User: Which surface of the bacterial MPN domain-containing protein does this nanobody cover?

Target: MAVRLTRTQLKQMVSQARAEAPNECCGLLLGSGDIVAEVLPARNTAADLPEPRDPRRHYYLDDQVQLKAMRLEQERGWQIVGIYHSHPATEARPSATDRALAFWQSPRYVIISLADASRPDVRAFRITDRSNGDGTPVSDSSGNPVKDVTEEDVVVT

Starting nanobody: QVQLQESGGGLVQAGGSLRLSCAASGYLSEIRITGWYRQAPGKEREFVAAIMNPKHHYYADSVKGRFTISRDNAKNTVYLQMNSLKPEDTAVYYCAAVGRGSLVSPSYWGQGTQVTVSS

Backbone model:
Amino acid sequence: MAVRLTRTQLKQMVSQARAEAPNECCGLLLGSGDIVAEVLPARNTAADLPEPRDPRRHYYLDDQVQLKAMRLEQERGWQIVGIYHSHPATEARPSATDRALAFWQSPRYVIISLADASRPDVRAFRITDRSNGDGTPVSDSSGNPVKDVTEEDVVVT
Amino acid sequence: QVQLQESGGGLVQAGGSLRLSCAASGYLSEIRITGWYRQAPGKEREFVAAIMNPKHHYYADSVKGRFTISRDNAKNTVYLQMNSLKPEDTAVYYCAAVGRGSLVSPSYWGQGTQVTVSS
């Protein structure tokens, strides 16, 4: 499976990631199936939460972008193809925090790494709760859901 | 389980005002976003407005400046104040709520309340 972006959309996401470093950037990818129709950049409001988080290591999609996406789903018939965020200093793979906070299973999680700022690396993943054979959820020894991570292709068109 | 009940619809002349209410009951901690949608006869349902908290709300372009969404947390009620009503605002208005299971797609819907704006 894949996430399909245009060159312009990819450049938009990378430009946002560069502009916001050393903070993580974030946003939504709206469209249908694996095709991204619109990149919806968000403000990372992790530092503004009631329990603030360090925005260099955490992201939270600002409420206005979430509300705008709700409108666009209805008006355009789009879905959330993906949620993207950046890793200003680490590779483009989900961290333990990313896996723990992947509450929604239907979108892809797209990660932009600037660990080598001259060669941005953009990868896409599905992050899903592991289930036992009978469909019940698997938890680790701490009671947290066990996550499965599957990489998908990023196709630039 | 969350239940949503709309009220306040009715017949009004163009230029008039109505206030819709959406009372929520049940497991209220499930609700992340409350919104209003509307559907006119023969048309697709369309987004009107949504609210997460008193500071964060959003409006469709067609209603911006005329409609105001607000929330009374003590009453677990979301309001839609509709001013300067036009005949094209005639529709069934639905309250909807996004639960924790989705990012922005509504999980709960009210039964709807009719708003009719006569010219």

Advisor: It covers a helix running from target D63 to E75, along with nearby strand residues L28, I80 and I83 and loop residues Y60, L61 and W104. The helix presents nonpolar L67 and M70 among polar and charged neighbors. Every structure and outcome here reflects a computed picture of the interface, with no laboratory measurement behind it. Numbering runs sequentially along each chain and follows no antibody scheme.

User: Taking the starting nanobody as the baseline, what does L103→H in CDR3 do?

Advisor: Predicted affinity falls sharply. Binder L103 nestles against target L28, I80, I83 and W104, a nonpolar cluster well suited to leucine. With histidine, the nanobody has no reliable placement on the target, so its new contacts are unknown. A likely explanation is that burying a polar ring among these residues is costly. The baseline keeps L103.

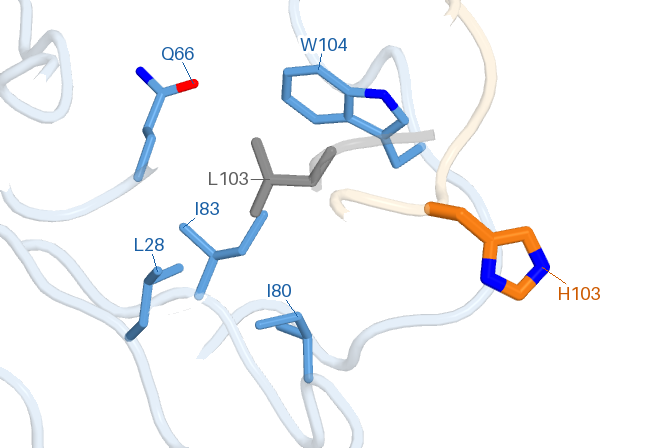
L103→H is laid onto the earlier design's pose, with the old side chain gray, the new one orange, and target L28, Q66, I80, I83 and W104 blue. Here and below, any dashes link polar atoms that lie close in one sampled model; a bond that most other predictions lack is treated as absent in the text.

User: What about H57→A in CDR2?

Advisor: This design ranks better and becomes the baseline. Binder residue 57 forms a backbone hydrogen bond with target Q64 both before and after, so that link does not need the histidine ring. Elsewhere, binder N53 loses its hydrogen bond to target D63. The contacts do not explain the improvement.

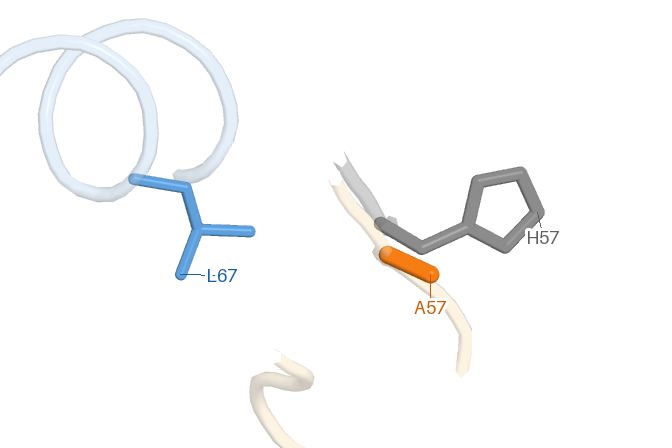
H57→A is shown beside target L67.

User: With A57 in place, how does S102→R fare?

Advisor: It underperforms badly in silico. Binder S102, in CDR3, makes a backbone hydrogen bond with target W104, whereas the arginine variant yields no trustworthy pose. Although that bond involves the backbone, a long, charged side chain may be hard to accommodate in the loop shape that supports it. S102 stays.

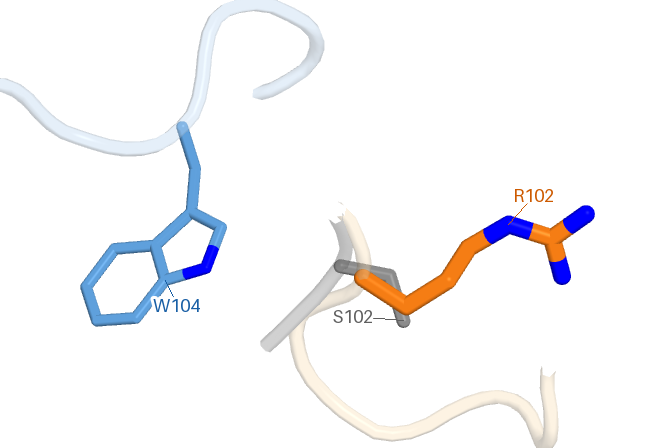
S102→R is laid onto the earlier design's pose, next to target W104.

User: And Y59→N, back in CDR2?

Advisor: Predicted affinity is essentially unchanged. Binder Y59 only grazes target R71, and asparagine has no consistent contact with the target. The aromatic ring therefore seems to contribute little at this edge of the interface. The edit is not carried forward.

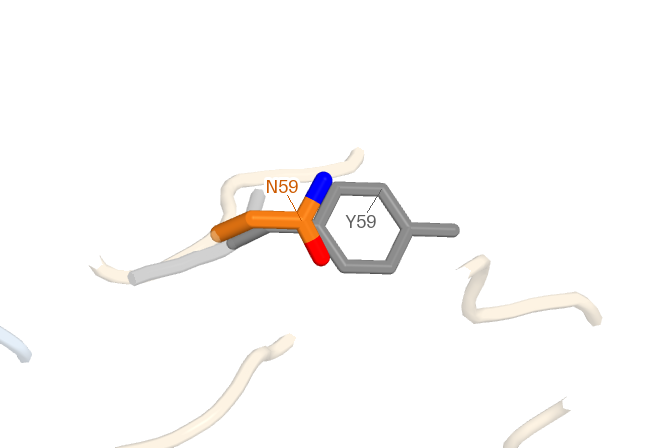
Y59→N is shown with no target residue close enough to draw.

User: What happens with Y59→E at the same position?

Advisor: Predicted affinity rises, and E59 joins A57 in the baseline. Glutamate also gives up the glancing contact with target R71 without finding a steady partner, while binder R32 gains contact with target W104. Since asparagine makes no difference, removing tyrosine is unlikely to be the whole reason. A negative charge may suit the neighborhood of the positive R71, but this is an inference, as no salt bridge appears.

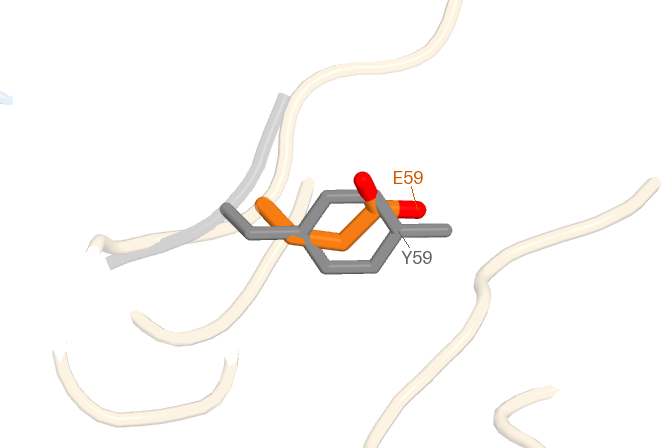
Y59→E is shown with no target residue near enough to include.

User: How does the neighboring edit Y58→D compare?

Advisor: The design is predicted to bind more tightly, so D58 is carried forward. Binder Y58 lies against target L67, K68 and R71 and hydrogen-bonds to R71. Aspartate keeps the contact with L67 and forms a salt bridge with R71. Elsewhere, binder R32 loses touch with target W104, and binder I33 with target L67. Pairing opposite charges plausibly outweighs the lost packing on this part of the helix.

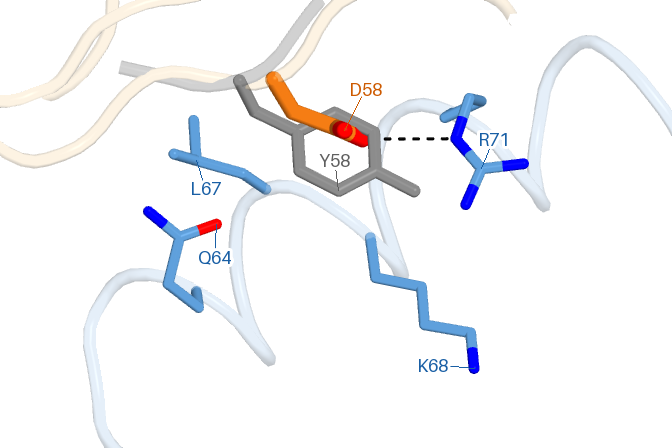
Y58→D is shown with target Q64, L67, K68 and R71.

User: The baseline now carries A57, D58 and E59. What does M52→L do to it?

Advisor: It ranks worse. This CDR2 position touches target D63, Q66 and L67 with either side chain, and binder I33 even regains contact with L67, so the contacts offer no clear cause. Perhaps the flexible, unbranched methionine follows the helix surface more comfortably than branched leucine. M52 is retained.

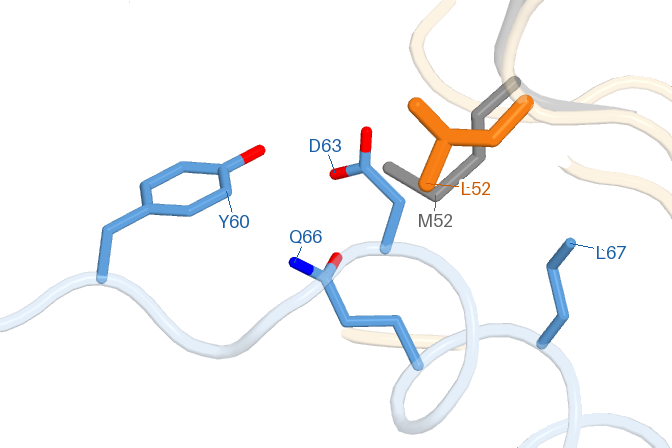
M52→L is shown with target Y60, D63, Q66 and L67.

User: What about L28→I in the binder's CDR1?

Advisor: The two designs rank about level. Neither leucine nor isoleucine at binder position 28 makes a lasting target contact, which fits the indifference to this swap. The hydrogen bond from binder N53 to target D63, present again in the baseline, drops out with no evident cost. The baseline stays as it is.

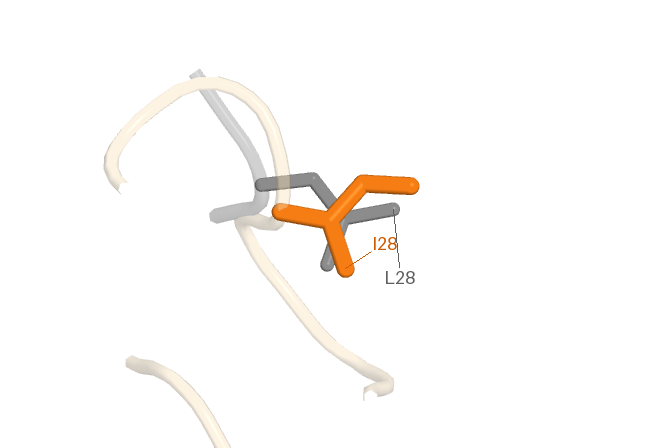
Binder L28→I is shown with no target residue within drawing range.

User: And I33→W, also in CDR1?

Advisor: Predicted affinity drops steeply. Binder I33 rests against target M70, a residue that the nanobody also approaches from its framework, CDR2 and CDR3. Tryptophan leaves the complex without a dependable pose. Its large double ring probably does not fit such a crowded spot, and I33 remains.

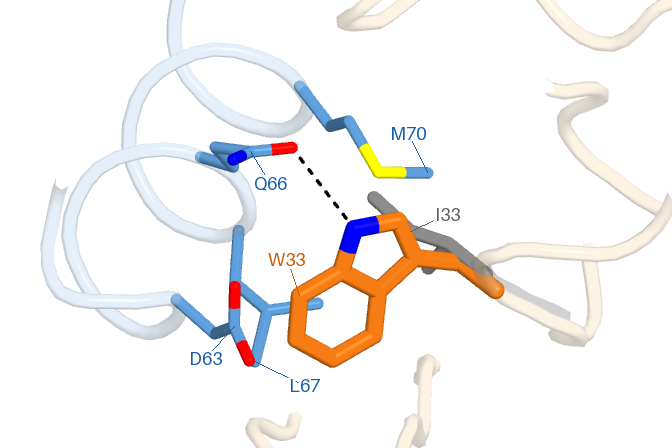
I33→W is shown with target D63, Q66, L67 and M70.

User: How does A57→I turn out?

Advisor: It performs about the same in silico. The backbone hydrogen bond with target Q64 persists, and binder D58 adds packing against target R71. Alanine and the larger isoleucine serve similarly, which suggests that the earlier gain over histidine is not simply a matter of small size. The baseline keeps A57.

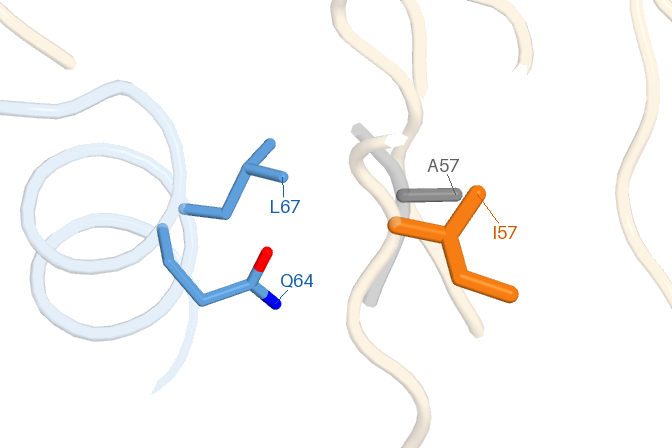
A57→I is shown with target Q64 and L67.

User: What does I33→V do?

Advisor: The design is predicted to bind much more weakly. Valine still touches target M70, though binder V104 loses contact with target Q66. Valine is just one carbon smaller than isoleucine, so a contact can evidently survive in a much poorer design. Together with the tryptophan result, this suggests a space that isoleucine fills closely, with little tolerance in either direction. I33 stays.

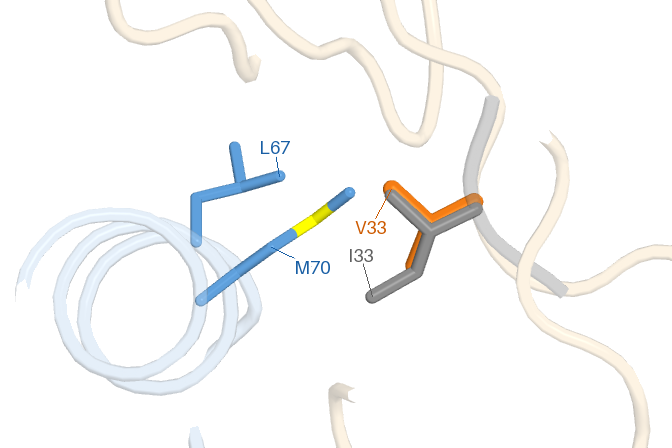
I33→V is shown with target L67 and M70.

User: And L103→P in CDR3?

Advisor: It ranks far worse than the baseline. Proline keeps contact with target W104 but does not reach target L28, I80 or I83 as leucine does. Binder R100 also loses its backbone hydrogen bond with target W104. Proline's compact ring likely leaves the nonpolar cluster uncovered while constraining the loop. Both this and the histidine variant point to a need for an aliphatic side chain with enough reach, and L103 is kept.

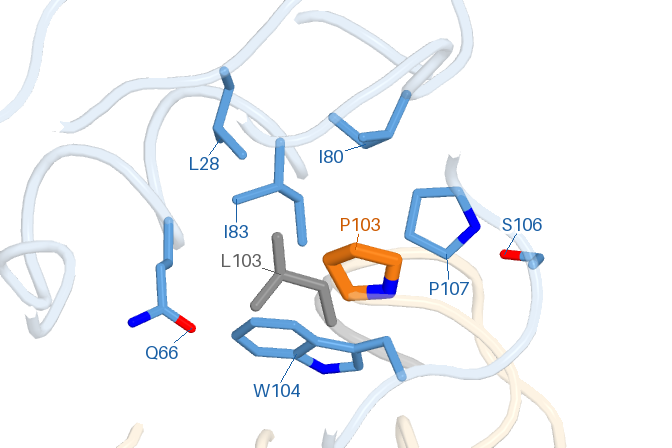
L103→P is shown with target L28, Q66, I80, I83, W104, S106 and P107.

User: What happens with the binder's V104→W?

Advisor: Predicted affinity falls a long way. In the baseline, binder V104 sits against target Q66, A69, M70, E73 and I80. Tryptophan keeps these partners and adds target L28, while binder R32 picks up target W104 and binder H56 picks up target Q64. However, binder L103 loses target L28 and I83 and meets target P107 instead. The bulky ring appears to displace its neighbor from the nonpolar cluster, a cost the added contacts may not repay. The edit is dropped.

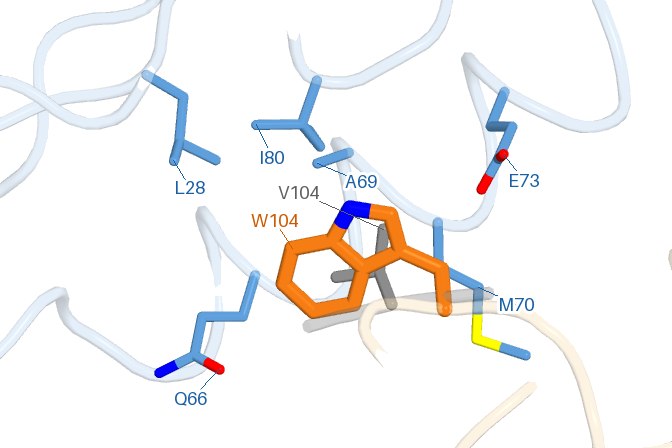
Binder V104→W is shown with target L28, Q66, A69, M70, E73 and I80.

User: How about D58→E in CDR2?

Advisor: Predicted affinity holds roughly steady. Glutamate preserves the salt bridge with target R71 and the contact with L67. It also hydrogen-bonds to target Q64 and lies along K68 and R71, and binder I33 regains target L67. These additions bring no clear benefit, suggesting that the shared negative charge matters more than length. D58 remains in the baseline.

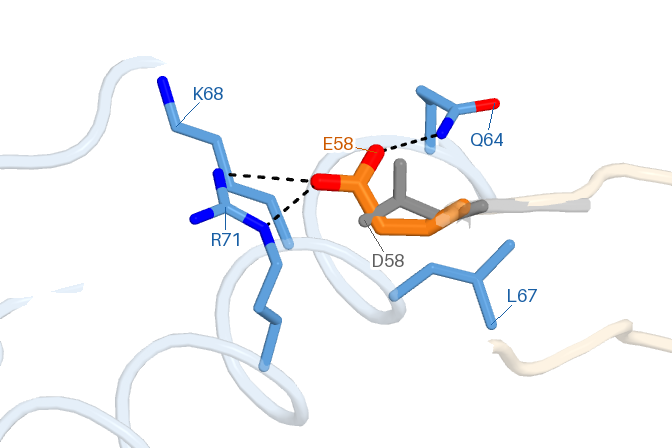
D58→E is shown with target Q64, L67, K68 and R71.

User: What does R32→K in CDR1 do?

Advisor: This design underperforms in silico by a wide margin. Binder R32 hydrogen-bonds to target Q66, whereas lysine merely brushes target Q66 and W104. Binder L103 also loses contact with target L28. Both side chains are positive, so the difference probably lies in the reach and hydrogen-bonding geometry of arginine's guanidinium group. R32 is retained.

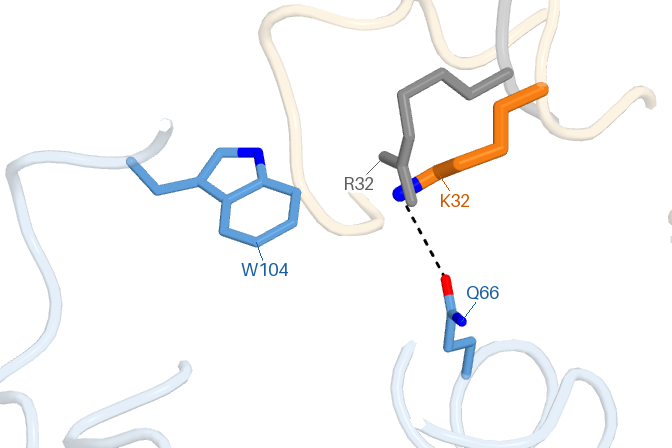
R32→K is shown with target Q66 and W104.

User: And the binder's V104→I?

Advisor: It is predicted to bind far more weakly. Isoleucine keeps contact with target A69, M70, E73 and I80 but loses Q66. Binder L103 now touches target Q66 and gives up target L28. As with tryptophan, enlarging this residue goes with L103 losing part of its usual seat, so even one extra carbon may crowd the pair. V104 stays.

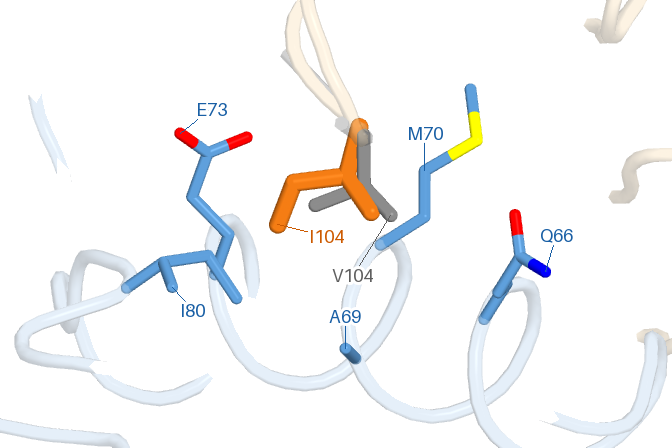
Binder V104→I is shown with target Q66, A69, M70, E73 and I80.

User: How does D58→W fare?

Advisor: It ranks much worse, and the baseline is unchanged. Tryptophan spreads across target L67, K68 and R71, and binder I33 regains L67, but the salt bridge disappears. Aspartate and glutamate pair with R71 by charge, and tyrosine offers it a hydrogen bond, while tryptophan shows neither interaction. The series suggests that a polar partner for R71, ideally an acidic one, counts for more than surface coverage.

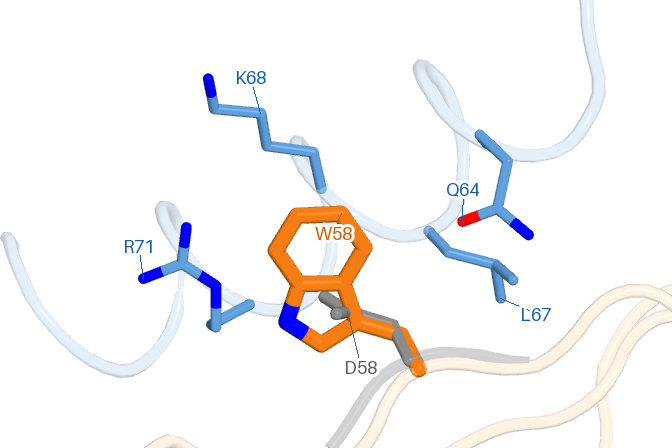
D58→W is shown with target Q64, L67, K68 and R71.

User: Which design ranks best overall?

Advisor: The one combining H57→A, Y58→D and Y59→E, all in CDR2. It ranks far better than the starting nanobody, and its interface is predicted with confidence.

Its sequence is: QVQLQESGGGLVQAGGSLRLSCAASGYLSEIRITGWYRQAPGKEREFVAAIMNPKHADEADSVKGRFTISRDNAKNTVYLQMNSLKPEDTAVYYCAAVGRGSLVSPSYWGQGTQVTVSS

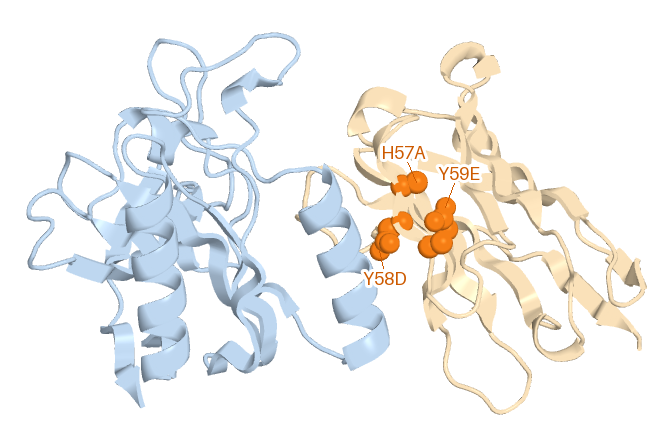
The whole final complex is shown with the target pale blue, the binder pale orange, and the side chains that differ from the start as orange spheres.

User: What does this target want from a binder?

Advisor: The predictions favor closely fitted nonpolar side chains at the center. That means leucine at binder 103 for the cluster of target L28, I80, I83 and W104, valine beside it at binder 104, and isoleucine at binder 33 against target M70. Methionine is preferred to leucine at binder 52. Framework residues Y37, R45 and F47, along with binder A50 and V98, also meet the helix around target M70 and Q74, although no edit tests them.

Around that center, the predictions favor arginine at binder 32 for target Q66, an acidic residue at binder 58 for target R71, and serine over arginine at binder 102. Alanine or isoleucine suits binder 57, and glutamate is favored at binder 59 despite having no steady contact.

They argue against histidine or proline at binder 103, extra bulk at 104, a size change at 33, lysine at 32, and an aromatic ring in place of the acid at 58. On this surface, higher predicted affinity seems to come from precise fit and well-placed charge, and neither added contacts nor a conservative substitution guarantees it.